# Side-chain swaps in a nanobody against a Flavobacteriaceae DUF4890 protein

The residue to get your bearings from is a proline, set in a short loop between two helices of the target, a DUF4890 domain-containing protein from Flavobacteriaceae. The binder is a 119-residue nanobody (VHH) that covers this loop and its flanks. However plausible they look, all the structures and binding effects here are computed, not measured.

Target sequence: MKKIVLILLVVVSFSTTTYGQSKWHEKQNNYFVEQAGKEFGLKNDQKKELKEKRMEMIMSFVNSNKALKNGELTKEQQKEKRREASKKFNSYFSQLVGKPYAEVEPFLKRMRDEIKNLK

Starting nanobody: EVQLVESGGGLVKPGGSLRLSCAASGFTLSEYMMLWFRQAPGKEREFVSAIGEGLPPRYADSVKGRFTISRDNAKNSLYLQMNSLRAEDTAVYYCVTSLLKGGKRVDYWGQGTLVTVSS

Backbone model:
């Protein structure tokens, strides 16, 4: 009984948390991609590529957070992994839209603010 | 102290080739994303190509298959090999990078080198 109840609670909690978090991240990512497409005139194939590359950054954040909770990373190591993922994405994005970083930075800053306020 | 100096521009007939160079000083070129931009008379600057940050080289659609971006770490230099040149490639070509200064990324531009494609 105790093992069965524990397994069911873990599965339900994990499934509910993963579903909600996954849907939230997809919403955030779609918002970013649509706004970038409007501002920088991205074609559909570029928007597809952007969606995938930004999701990679999001998953790096998720995985580093899990590793911190599991004791696999220190807080300093988790912070460094997040910084690396962000740097990689920002370099990719600058290349994709064909603009130097200073010309895309205002957009990236605006997106952090707008995405934070999404419901 | 940071400088980017383009060279190799000149007059060339349609179908010809030209190799542009960008000599960098004040930073290690291979550690940063490097970009080529161009500006035709009376037009806005447009993206040409980018290399760096462990990403595949990227090209504007108008130059794909004709232009090749590369770098030489020993010479701290960026190159743009331009083949099958057309009249619409006539422009001033700029190399660009983004460096950290005071904790913020700042874009640095060279002075440019003129490429004229004419009969």
């Amino acid at each position: 009984m105790k093992k069965i109840v524990l397994i069911l609670l873990v599965v339900v909690s994990f499934s509910t948390t993963t579903y909600g978090q996954s849907k939230w991240h997809e919403k955030q990512n779609n918002y970013f991609v649509e706004q970038a497409g409007k501002e920088f005139g991205l074609k559909n194939d570029q928007k597809k590529e952007l969606k995938e590359k930004r999701m990679e950054m999001i998953m790096s954040f998720v995985n580093s957070n899990k590793a911190l909770k599991n004791g696999e990373l220190t807080k300093e190591q988790q912070k460094e992994k997040r910084r690396e993922a962000s740097k990689k994405f920002n370099s990719y994005f600058s290349q994709l839209v064909g603009k130097p970083y200073a010309e895309v930075e205002p957009f990236l800053k605006r997106m952090r603010d707008e995405i934070k306020n999404l419901k | 102290e940071v400088q980017l100096v383009e060279s190799g521009g000149g007059l060339v007939k349609p179908g010809g080739s030209l190799r542009l160079s960008c000599a960098a000083s004040g930073f290690t070129l291979s550690e940063y994303m490097m970009l080529w931009f161009r500006q035709a008379p009376g037009k806005e600057r447009e993206f040409v190509s980018a290399i760096g940050e462990g990403l595949p080289p990227r090209y504007a659609d108008s130059v794909k298959g004709r232009f090749t971006i590369s770098r030489d770490n020993a010479k701290n230099s960026l190159y743009l090999q331009m083949n099958s040149l057309r009249a619409e490639d006539t422009a001033v070509y700029y190399c660009v990078t983004s460096l950290l200064k005071g904790g913020k990324r700042v874009d640095y531009w060279g002075q440019g080198t003129l490429v004229t494609v004419s009969s």

Numbering runs sequentially along each chain, with no antibody scheme. At the start, binder F37, V96, D107 and W109 surround the target's proline, P100. CDR1 and CDR2 lie against the preceding helix, around target S91 and Q95, while CDR3 meets the next helix at target Y101 and A102. Each mutant is made from, and compared with, the best design so far.

## E53H/L55Q

With E53H/L55Q, the predicted association with the target deteriorates. In CDR2, E53 rests on target S91, and L55 on target S91, Y92 and Q95. The mutant has no reliable pose, so any explanation is an inference: polar glutamine may cover that helix face less well than leucine, though the histidine could also be responsible.

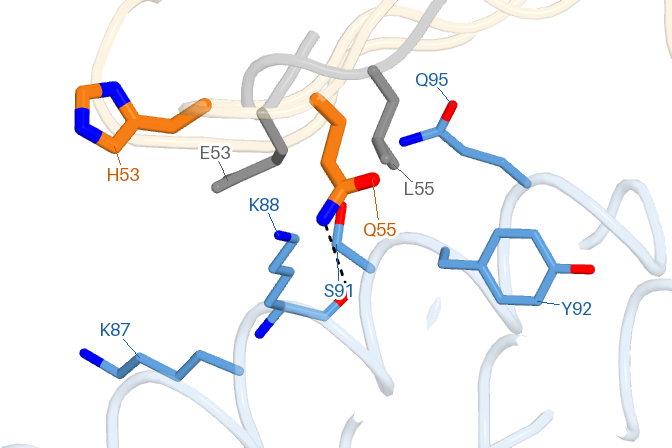
E53H/L55Q beside target K87, S91, Y92 and Q95, with old side chains gray, new ones orange and target residues blue. Throughout, dashed lines are the polar contacts of just the one model drawn; the description keeps to bonds found in a majority of the models.

## S98E/D107P

The thing to know about S98E/D107P is that it weakens the modelled interaction. Both original CDR3 residues hydrogen-bond to the target backbone, S98 at Y101 and D107 at Y101 and A102. The new contacts are uncertain, but glutamate needs more room than serine, and proline could distort the binder's loop.

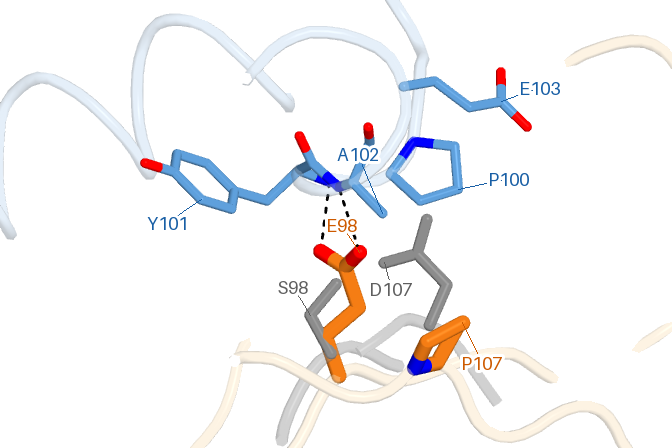
S98E/D107P with target P100, Y101, A102 and E103.

## R58L/R105Y

Our model suggests that R58L/R105Y greatly hinders recognition of the target. R58 in CDR2 forms a salt bridge with target E49 and lies along Q95 and L96, while R105 in CDR3 leans on target Y101. Leucine cannot keep that charge pair, a plausible cost, but two swaps and no trustworthy pose leave the cause open.

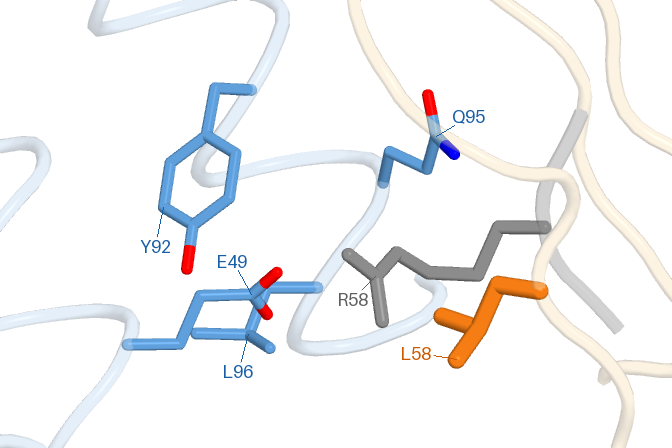
R58L with target E49, Y92, Q95 and L96.

## L55H/P56V

When L55H/P56V is applied, contact with the target is expected to weaken sharply. This again removes the leucine lying against target Y92, along with a proline that only grazes target Q95. Proline restricts the backbone, so it might help shape CDR2, although the mutant cannot be placed well enough to check.

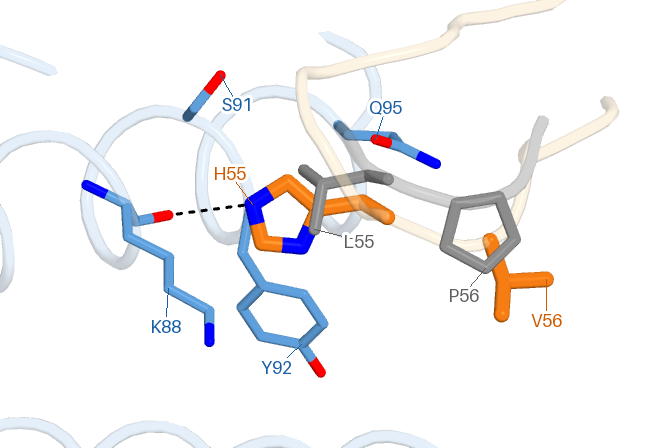
L55H/P56V with target K88, S91, Y92 and Q95.

## D107E

The D107E mutation severely compromises predicted affinity. Binder D107 fits against target P100 and A102 and bonds to the backbone where the helix begins. Glutamate keeps the charge and adds just one methylene, yet no convincing complex results. That points to side-chain length and geometry as the problem.

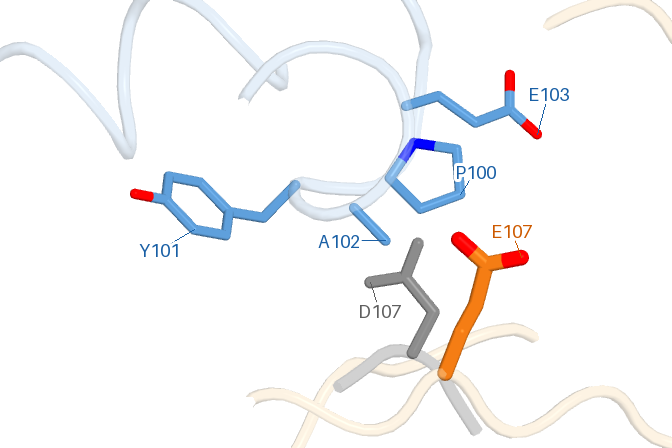
D107E with target P100, Y101, A102 and E103.

## S98Y

Here S98Y lowers computed binding. The small CDR3 serine hydrogen-bonds to the backbone of target Y101. Tyrosine also has a hydroxyl, but carries it at the far end of a ring. Its placement is unresolved, and it probably cannot make the same close approach.

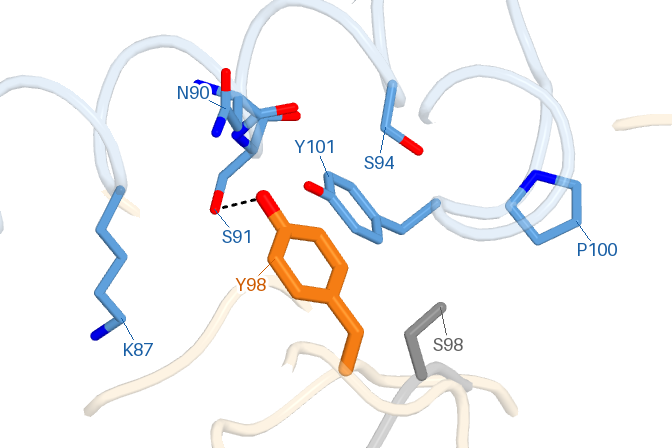
S98Y with target S91, S94, P100 and Y101.

## R58N/V96F

With R58N/V96F, the modelled association seems to deteriorate badly, leaving no dependable pose. Asparagine is short and neutral, so it cannot replace the salt bridge from binder R58 to target E49. In CDR3, phenylalanine may also crowd target P100, which V96 already touches. Either swap could explain the loss.

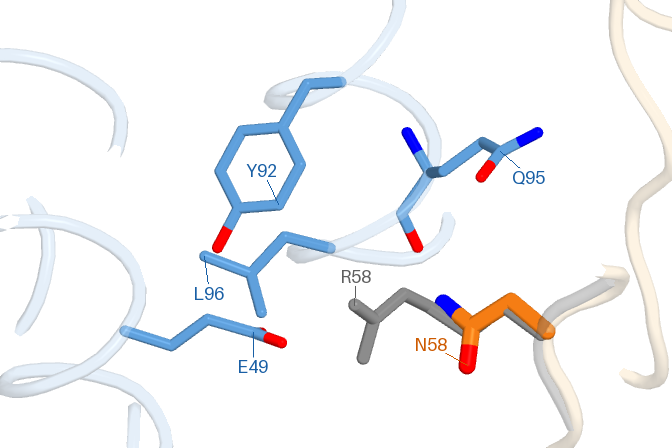
R58N, overlaid on the earlier design's pose, with target E49, Q95 and L96.

## A50N/I51W

The thing to know about A50N/I51W is that it greatly weakens the predicted interaction. In CDR2, A50 sits directly against target Q95, while I51 hardly reaches it. Both swaps add bulk, which might push the helix away or reshape CDR2, but the new arrangement is undetermined.

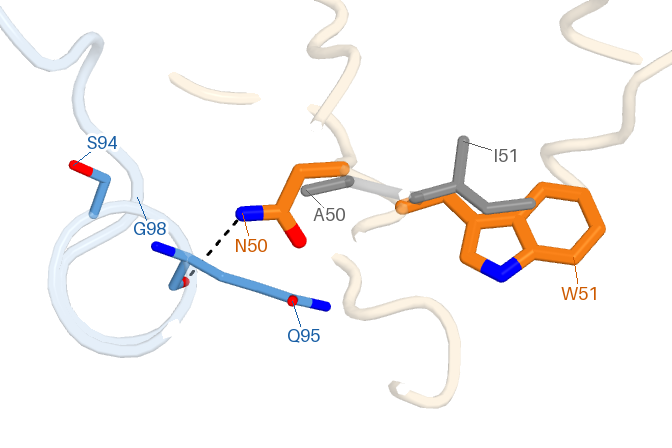
A50N/I51W with target S94, Q95 and G98.

## M33Q/R105L

Our model suggests that M33Q/R105L enhances recognition of the target. In CDR1, M33 lies against target S94 and Q95, whereas Q33 touches S91 and Q95 and adds a hydrogen bond to the S91 backbone. L105 keeps the arginine's contact with target Y101, and binder L55 loses its contact with Q95.

An amide plausibly suits this polar stretch of helix, as leucine suits an aromatic ring, but neither swap can take the credit alone. Both carry forward into the new best design so far.

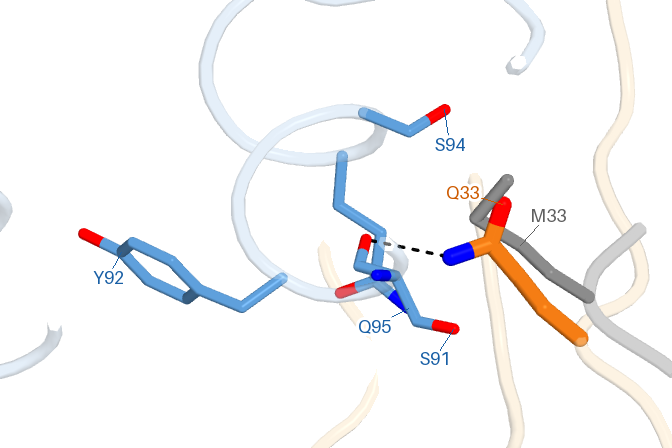
M33Q with target S91, Y92, S94 and Q95.

## S98R

When S98R is applied, contact with the target is predicted to weaken greatly. Binder S98 now only brushes target Y101, so a lost contact hardly explains this. The mutant has no settled pose, but as with glutamate and tyrosine, the likely trouble is too much side chain for the space.

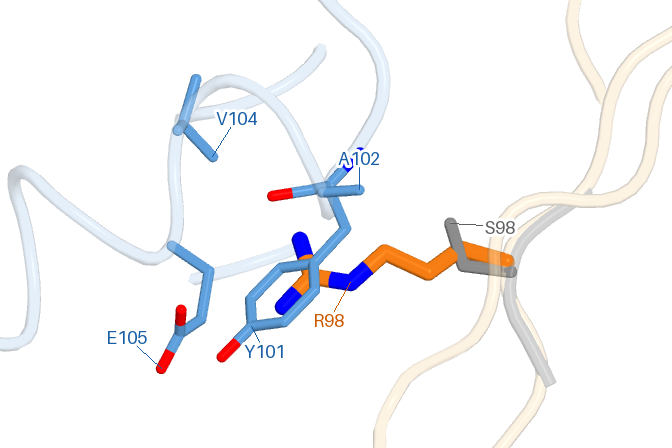
S98R, overlaid on the earlier design's pose, with target Y101, A102, V104 and E105.

## L35F/D107F

The L35F/D107F double mutation heavily compromises computed affinity. L35 in CDR1 has only marginal contact with target S94, while D107 still bonds to the backbone of target Y101 and A102. Phenylalanine's side chain cannot make those bonds, and either ring could cause crowding. Neither can be located with confidence.

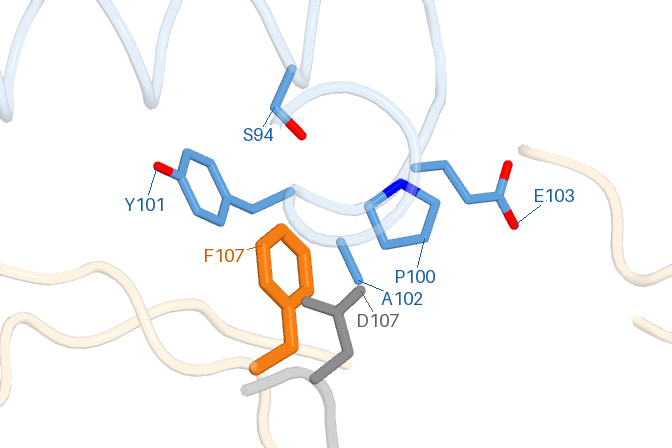
D107F with target P100, Y101, A102 and E103.

## A50L

Here A50L lowers predicted binding by a wide margin. This time the alanine facing target Q95 changes alone, and that is enough to lose a credible pose. Together with the earlier asparagine mutant, it suggests that the spot has room for little more than a methyl group, whatever the polarity.

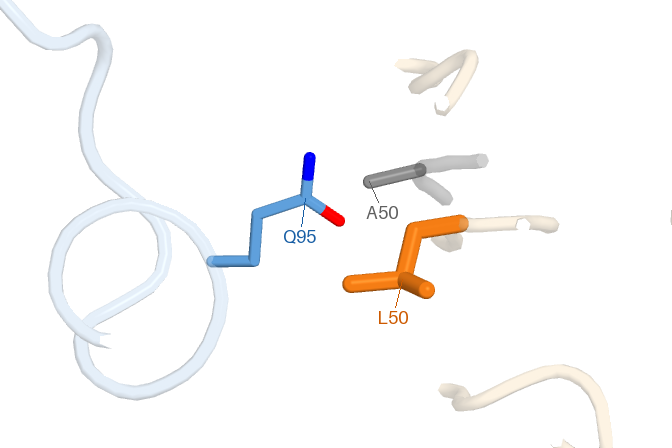
A50L with target Q95.

## D107S

With D107S, the modelled association seems to improve. Serine gives up the aspartate's backbone hydrogen bonds and only skims target P100, A102 and E103. Meanwhile, binder S98 gains contact with target A102 and a hydrogen bond to its backbone, and binder Q33 stops resting on target Q95.

The smaller residue may let CDR3 settle differently, and it removes a negative charge near target E103. S107 joins Q33 and L105 in the best design so far.

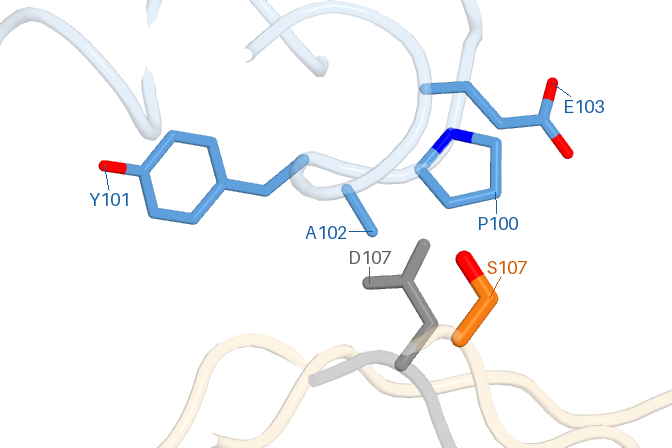
D107S with target P100, Y101, A102 and E103.

## P56E

The thing to know about P56E is that it leaves the predicted interaction about where it was. Proline and glutamate alike make only glancing contact with target Q95. This CDR2 position apparently does not need proline's rigidity, which shifts suspicion in L55H/P56V toward the histidine without clearing valine. The swap is not kept.

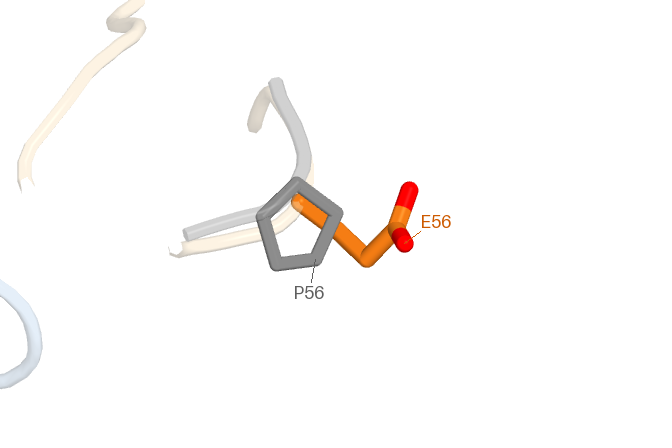
P56E, with no target residue near enough to be drawn.

## Q33N/R58Y

Our model suggests that Q33N/R58Y strongly hinders recognition. In the best design so far, Q33 hydrogen-bonds to target S94 and the S91 backbone, and the shorter asparagine may not reach them. Tyrosine at binder position 58 removes the charge that pairs with target E49. No reliable structure is available to separate these possibilities.

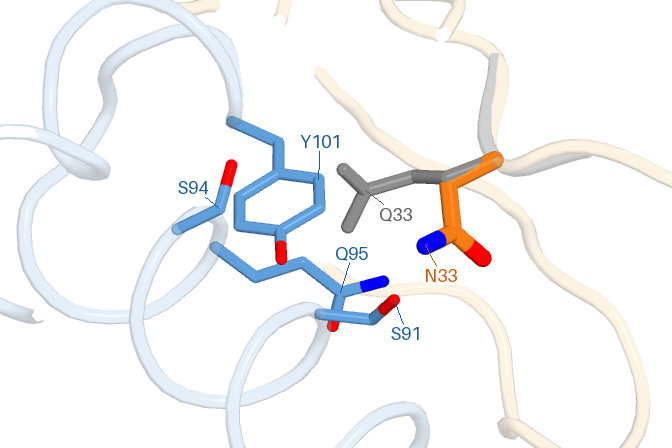
Q33N, overlaid on the earlier design's pose, with target S91, S94, Q95 and Y101.

## L105W/S107D

When L105W/S107D is applied, contact with the target is predicted to strengthen. L105 touches target Y101, A102 and E105, and W105 lies against Y101 and E105. The restored D107 sits on target P100 and A102 and bonds to the A102 backbone, despite the like charge of E103 nearby. Binder S98 loses its contacts with A102, and binder Q33 trades its hydrogen bond to the S91 backbone for one to target Q95.

Both swaps are kept. This mutant differs from the M33Q/R105L design only at position 105 and ranks above it, so tryptophan is favored over leucine when D107 is present, perhaps for its broad aromatic surface. Whether aspartate beats serine alongside W105 is untested.

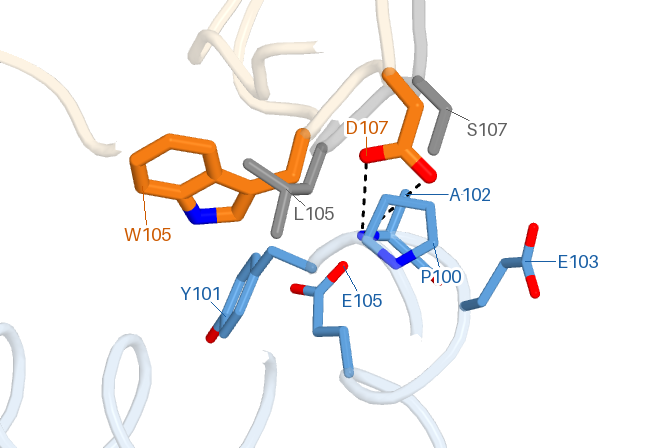
L105W/S107D with target P100, Y101, A102, E103 and E105.

## M33Q/R105W and what this target wants

The best design overall amounts to M33Q/R105W relative to the start. It is predicted to bind far better, with a confidently modelled interface.

Final nanobody: EVQLVESGGGLVKPGGSLRLSCAASGFTLSEYQMLWFRQAPGKEREFVSAIGEGLPPRYADSVKGRFTISRDNAKNSLYLQMNSLRAEDTAVYYCVTSLLKGGKWVDYWGQGTLVTVSS

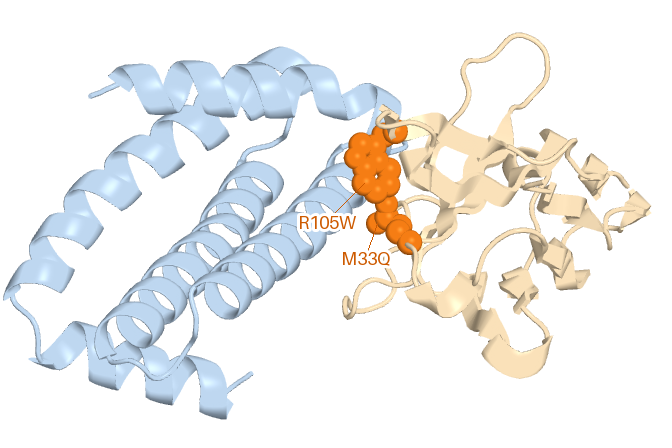
The whole final complex, with the target pale blue, the binder pale orange and side chains that differ from the start as orange spheres.

The predictions favor a binder that covers the target's loop with aromatic framework residues: F37 and W109 against P100, and F37 and F47 against G98. No mutant varies these, so their role rests on the modelled contacts alone.

Along the preceding helix, the favored design has a hydrogen-bonding glutamine at binder position 33 for target S94 and Q95, and a small alanine at 50. Binder E53 pairs with target K87, L55 covers target K88, S91 and Y92, and R58 pairs with target E49. Every mutant lacking R58 ranks far lower, though each carries a second swap. Binder position 56 is peripheral and accepts glutamate.

In CDR3, the predictions favor tryptophan at 105 against target Y101 and E105, serine at 98, and a short polar residue, aspartate or serine, at 107. They argue against larger side chains at binder positions 50, 98 and 107, where the nanobody already seems to sit close to the target.